Reviewing a nanobody against a bacterial DUF1273 domain-containing protein

The surface this nanobody covers on its target, a bacterial DUF1273 domain-containing protein, is a largely polar helix face, flanked by a strand and loop near the C-terminus and by a small patch of aspartate and tyrosine.

Target sequence: MSVCTFFGHRDCPSSIKPNLKQALIHLIDAQSVDTFYVGNHGAFDAMVRSTLAELMQDYPHIRCAVVLAYLPTKKLAYPFPSLLPDGIEAAPKRFAISYRNKWMLKQSHFVVTYITHDWGGAAQFASLAKKQKKTVLNLTK

Starting nanobody: QVQLQESGGGLVQAGGSLRLSCAASGSDLSSASYGWYRQAPGKQREFVAISLITYAGVAGSVKGRFTISRDNAKNTVYLQMNSLEPEDTAVYYCNVVVNRQAYWGQGTQVTVSA

Residues are numbered sequentially along each chain, not by an antibody scheme. At the start, the binder's CDR1 and CDR2 meet target Asn19, Gln22, Ala23 and His26 on the helix, and framework Tyr37 hydrogen bonds to target His26 and Gln31. Binder Phe47 and Tyr55 cover the C-terminal stretch, while Arg100 in CDR3 reaches target Asp58 and Tyr59. All structures and binding effects here are computed, and would need experiments to confirm them. Each trial edits the best design so far, called the template.

The first trial, G35T in CDR1, comes out far behind in the prediction. Glycine only grazes target His26, whereas threonine rests against it, and binder Ser33 and Val97 lose their contacts with that histidine. Binder Arg100 also leaves target Tyr59. A branched side chain may be too bulky here for its neighbours to stay seated.

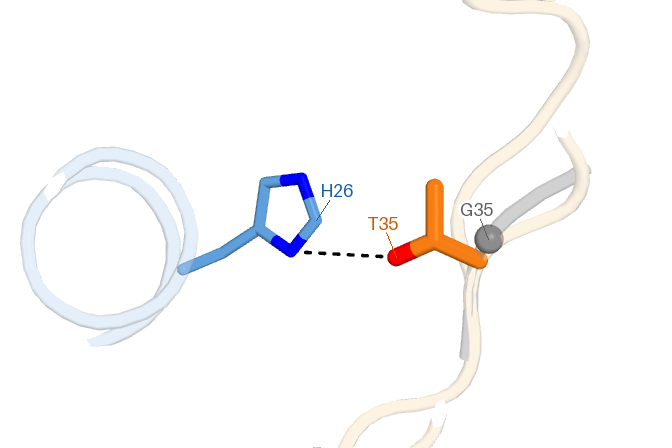
G35T beside target His26, with the old side chain in gray, the new one in orange and the target in blue. In every panel, a dashed line is a polar contact in that particular model; the discussion ignores those that don't recur across predictions.

G35A, at the same position, gives a better predicted binder. Alanine itself hardly reaches target His26, but binder Tyr37 now lies against the ring and Asn95 hydrogen bonds to it, while the bond from Ser33 is lost. A methyl group plausibly helps the surrounding residues settle without the crowding of threonine. G35A enters the template.

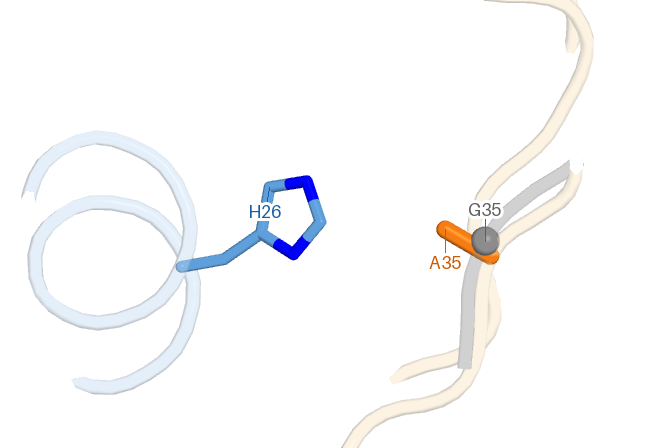
G35A beside target His26.

S33Y is predicted to diminish binding sharply. The binder's serine sits against target Gln22, and with tyrosine the nanobody has no reliable placement on the target. That leaves no new contacts to read, though a large ring probably lacks room so close to the helix.

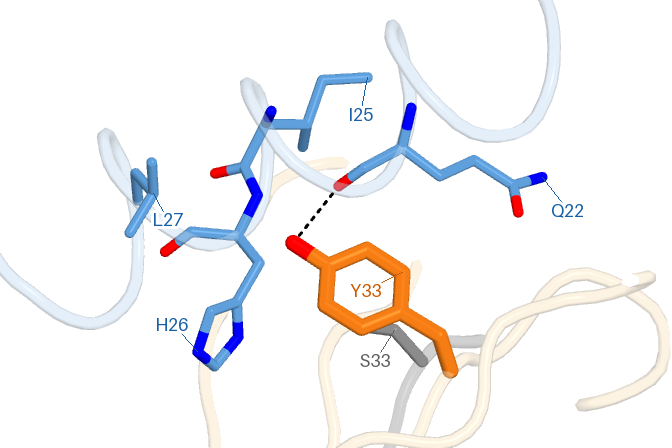
S33Y with target Gln22, Ile25, His26 and Leu27.

Together, A32N in CDR1 and I53E in CDR2 make a poorer predicted binder. Position 32 loses its backbone hydrogen bond to target Gln22. Position 53 keeps its own, but the glutamate does not lie against Gln22 as isoleucine does. Binder Ser33, Asn95 and Trp104 also lose contacts along the helix. This trial alone cannot say which edit is responsible.

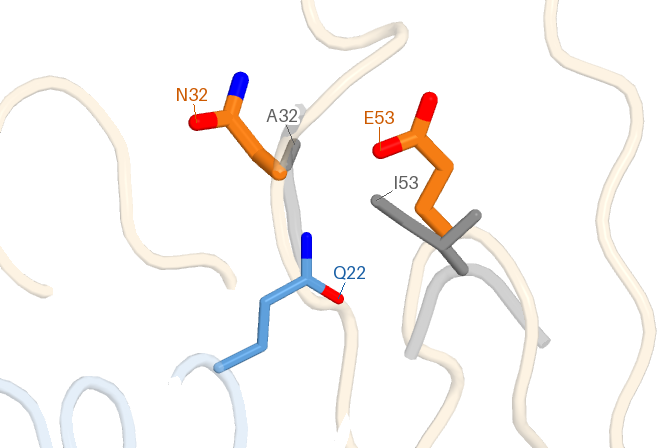
I53E and A32N around target Gln22.

Pairing S31Q with Y55M puts the design far behind in the prediction. Binder position 31 keeps its backbone hydrogen bond to target Gln22. Methionine still touches target Asn19 and Leu139 and reaches Lys141, but gives up the tyrosine's packing and hydrogen bond at Asn138. The bond from binder Asn95 to target His26 goes too. More changes visibly at position 55, yet either edit could carry the cost.

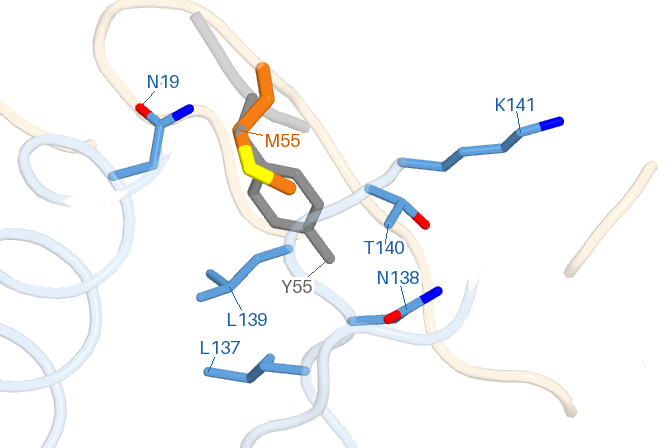
Y55M with target Asn19 and the stretch from Leu137 to Lys141.

I53E on its own leaves predicted binding about level. The backbone hydrogen bond to target Gln22 survives, while the isoleucine's packing and the bond from binder Asn95 to target His26 disappear, so neither seems essential. This points to A32N, alone or in combination, as the burden in the earlier pair. The template keeps Ile53.

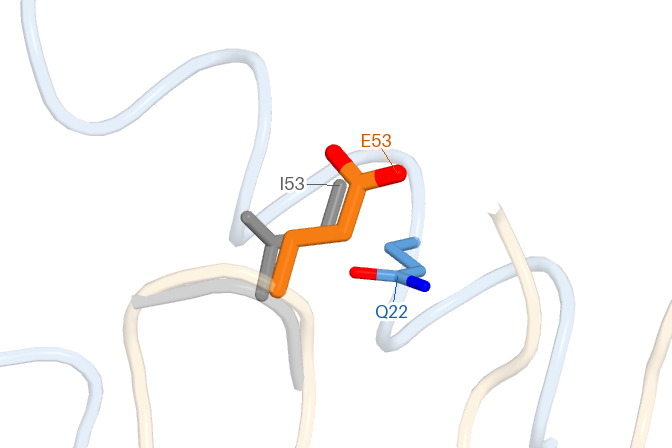
I53E beside target Gln22.

With Y55F and R100W, the nanobody is a much poorer predicted binder, and its position on the target is uncertain. Phenylalanine lacks the hydroxyl with which tyrosine can bond to the backbone of target Asn138, and tryptophan cannot replace the arginine's salt bridge to target Asp58. Either loss could matter, and the trial does not separate them.

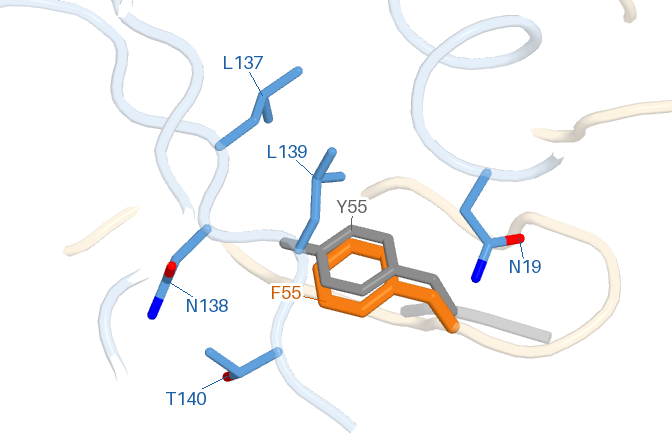
Y55F with target Asn19 and the stretch from Leu137 to Thr140.

S31D makes little difference to the prediction. Aspartate keeps the serine's hydrogen bond to target Gln22, although binder Val97 slips off target His26. Because that bond uses the binder's backbone, the side chain probably has some freedom to vary. The template is unchanged.

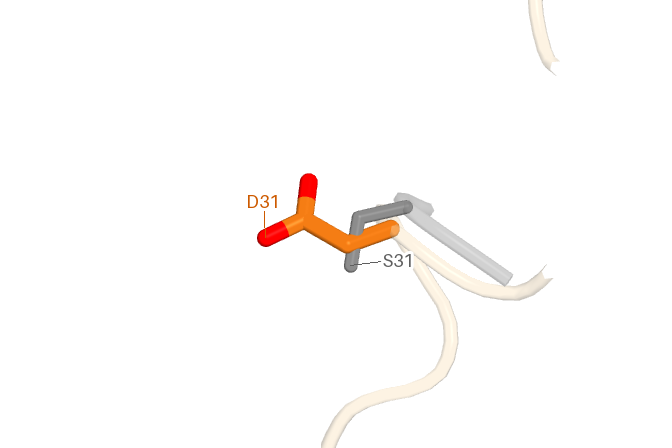
S31D, with no target residue near enough to be drawn.

Combining S33Y with R100T is predicted to diminish binding greatly, and no dependable binding arrangement emerges. Threonine is short and uncharged, an unlikely substitute for arginine against target Asp58 and Tyr59. However, S33Y beside target Gln22 already has this effect alone, so little can be learned here about position 100.

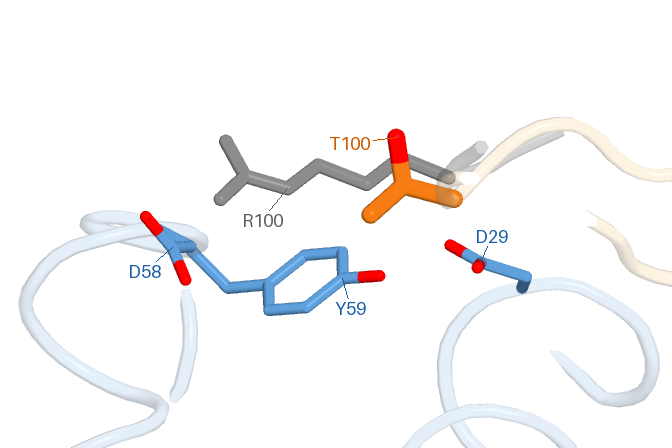
R100T laid onto the earlier design's pose, with target Asp29, Asp58 and Tyr59.

The CDR2 edits L52F and Y55Q come out far behind in the prediction. In the template, Leu52 nestles among target Asn19, Gln22 and Ala23, and Tyr55 spans from the helix to target Asn138 and Leu139. The variant cannot be placed with confidence. A rigid ring may not fit the leucine's niche, or a polar glutamine may cover Leu139 poorly.

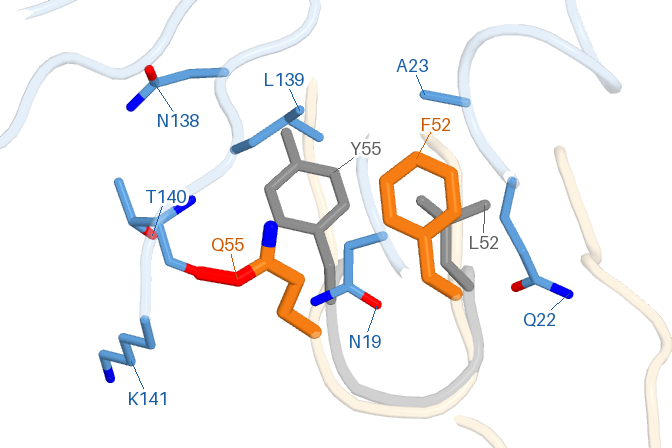
Y55Q and L52F with target Asn19, Gln22, Ala23 and the stretch from Asn138 to Lys141.

I53E with Y55I is predicted to boost binding. Isoleucine keeps the tyrosine's contact with target Asn19 and Leu139 but lets go of Asn138, and the backbones of both edited residues gain hydrogen bonds to Asn19. Binder Glu53 stays bonded to target Gln22, while Ser33 eases away from it. A compact hydrophobic side chain may let the CDR2 backbone lie closer to the helix. Since I53E alone is neutral, the gain appears to need Y55I, possibly in partnership with the glutamate. Both edits join G35A in the template.

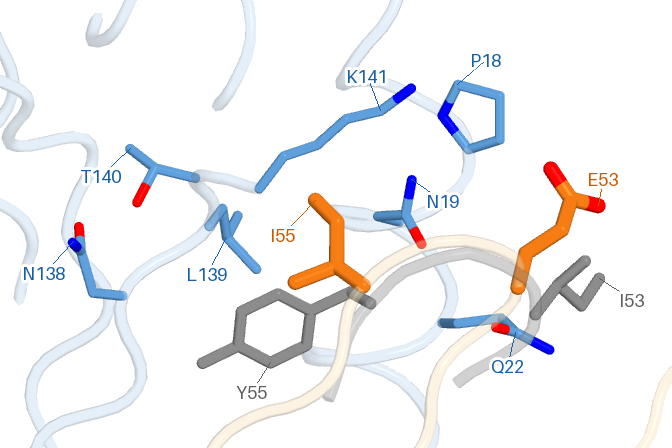
Y55I and I53E with target Pro18, Asn19, Gln22 and the stretch from Asn138 to Lys141.

A35Y plus L52Y yields a far poorer predicted binder, without a trustworthy model of the complex. Binder Ala35 lies just at the edge of target His26, and Leu52 sits directly on the helix. Crowding is a reasonable guess at either site, in line with the earlier variants carrying Thr35 and Phe52.

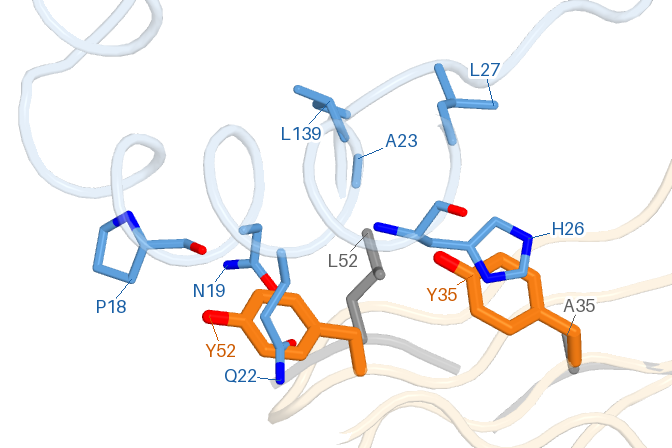
L52Y and A35Y laid onto the earlier design's pose, with target residues including Asn19, Gln22, Ala23 and His26.

S33T and I50H together fall far behind the template in the prediction. Beforehand, binder Ser33 only brushes target Gln22 and His26, and Ile50 offers His26 a nonpolar surface. Afterwards the placement is too uncertain to assign contacts. Histidine may be too polar for the isoleucine's role, or threonine's extra methyl may press on the helix.

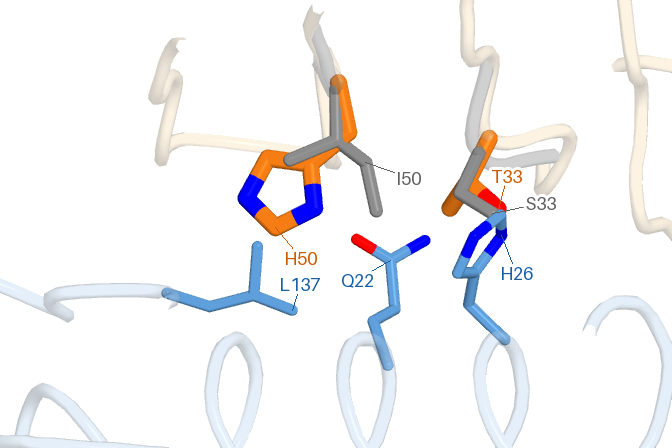
I50H and S33T laid onto the earlier design's pose, with target Gln22, His26 and Leu137.

A32N by itself is predicted to diminish binding. Alanine and asparagine both make only glancing contact with target Gln22. The losses appear in CDR3, where Val97 leaves target His26 and Ala102 leaves target Asp29. The local contacts do not explain this result, though a small shift of the whole nanobody might.

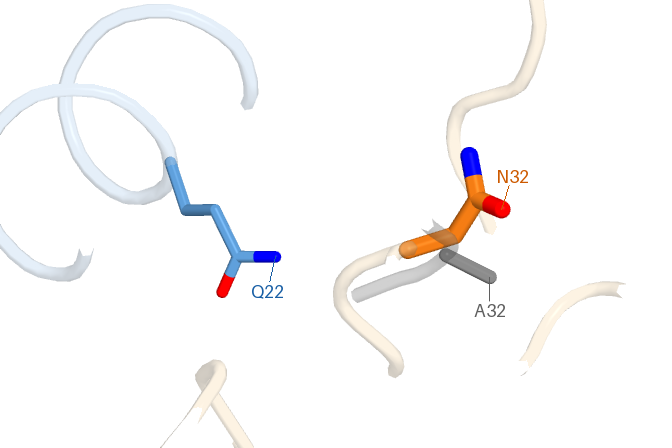
A32N beside target Gln22.

T54I with I55P makes a much poorer predicted binder, with no settled position on the target. In the template, both residues hydrogen bond to target Asn19, and Ile55 also covers target Leu139. Isoleucine lacks the threonine's hydroxyl, while proline has no backbone NH and constrains the loop, so either edit could disrupt those bonds.

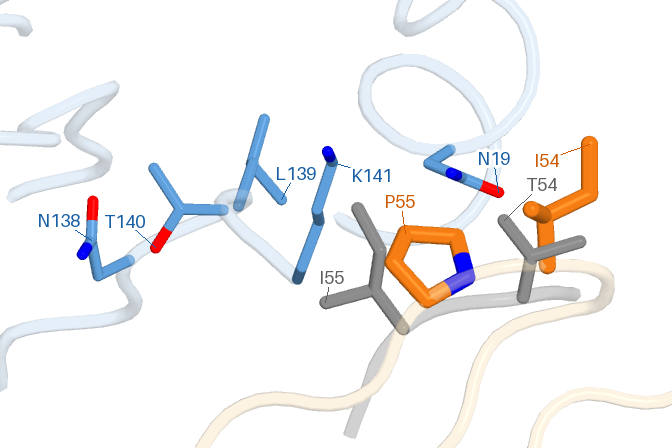
I55P and T54I with target Asn19 and the stretch from Asn138 to Lys141.

A32N combined with G57T comes out ahead in the prediction. Binder Asn32 again scarcely meets target Gln22, and the same CDR3 contacts are lost as with A32N alone. In CDR2, where Gly57 has no consistent contact, threonine hydrogen bonds to the backbone of target Asn138, a role Tyr55 fills in the starting design. Because A32N alone falls behind the same template, the gain appears to come from G57T, probably through this bond. Both edits are carried forward.

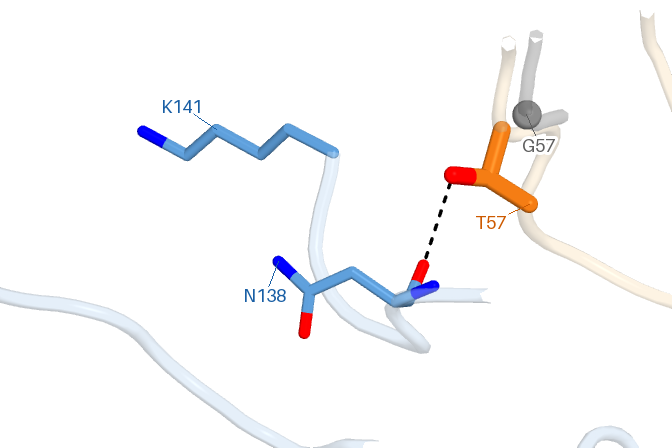
G57T with target Asn138 and Lys141.

The best design carries A32N, G35A, I53E, Y55I and G57T. It is a far better predicted binder than the starting nanobody, and its interface is modelled with confidence.

Final nanobody: QVQLQESGGGLVQAGGSLRLSCAASGSDLSSNSYAWYRQAPGKQREFVAISLETIATVAGSVKGRFTISRDNAKNTVYLQMNSLEPEDTAVYYCNVVVNRQAYWGQGTQVTVSA

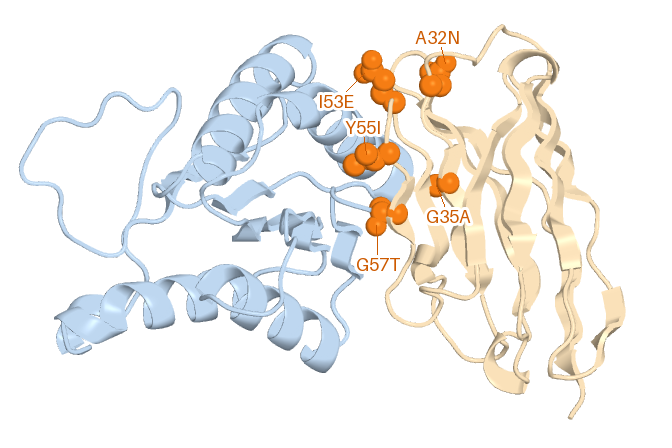
The whole final complex, with the target in pale blue, the binder in pale orange and the side chains that differ from the start as orange spheres.

The predictions favor a binder whose CDR2 lies close along the target helix, with the backbone of positions 53 to 55 and the hydroxyl of Thr54 bonded to target Asn19. Aliphatic side chains suit this loop, with Leu52 on the helix and Ile55 against target Leu139, while threonine at 57 supplies a hydrogen bond to target Asn138. Around target His26, the favored binder arrangement is a small alanine at 35, nonpolar Ile50, and hydrogen bonds from Tyr37 and Asn95. Binder Phe47 on target Thr135 and Leu137, and binder Arg100 paired with target Asp58, hold the flanks, though neither is tested alone.

The predictions argue against side chains larger than serine at binder position 33 or alanine at 35, and Asn32 shows no benefit of its own. Aromatic rings at 52, histidine at 50, isoleucine at 54 and proline at 55 also look best avoided, with less certainty because each appears only alongside another edit.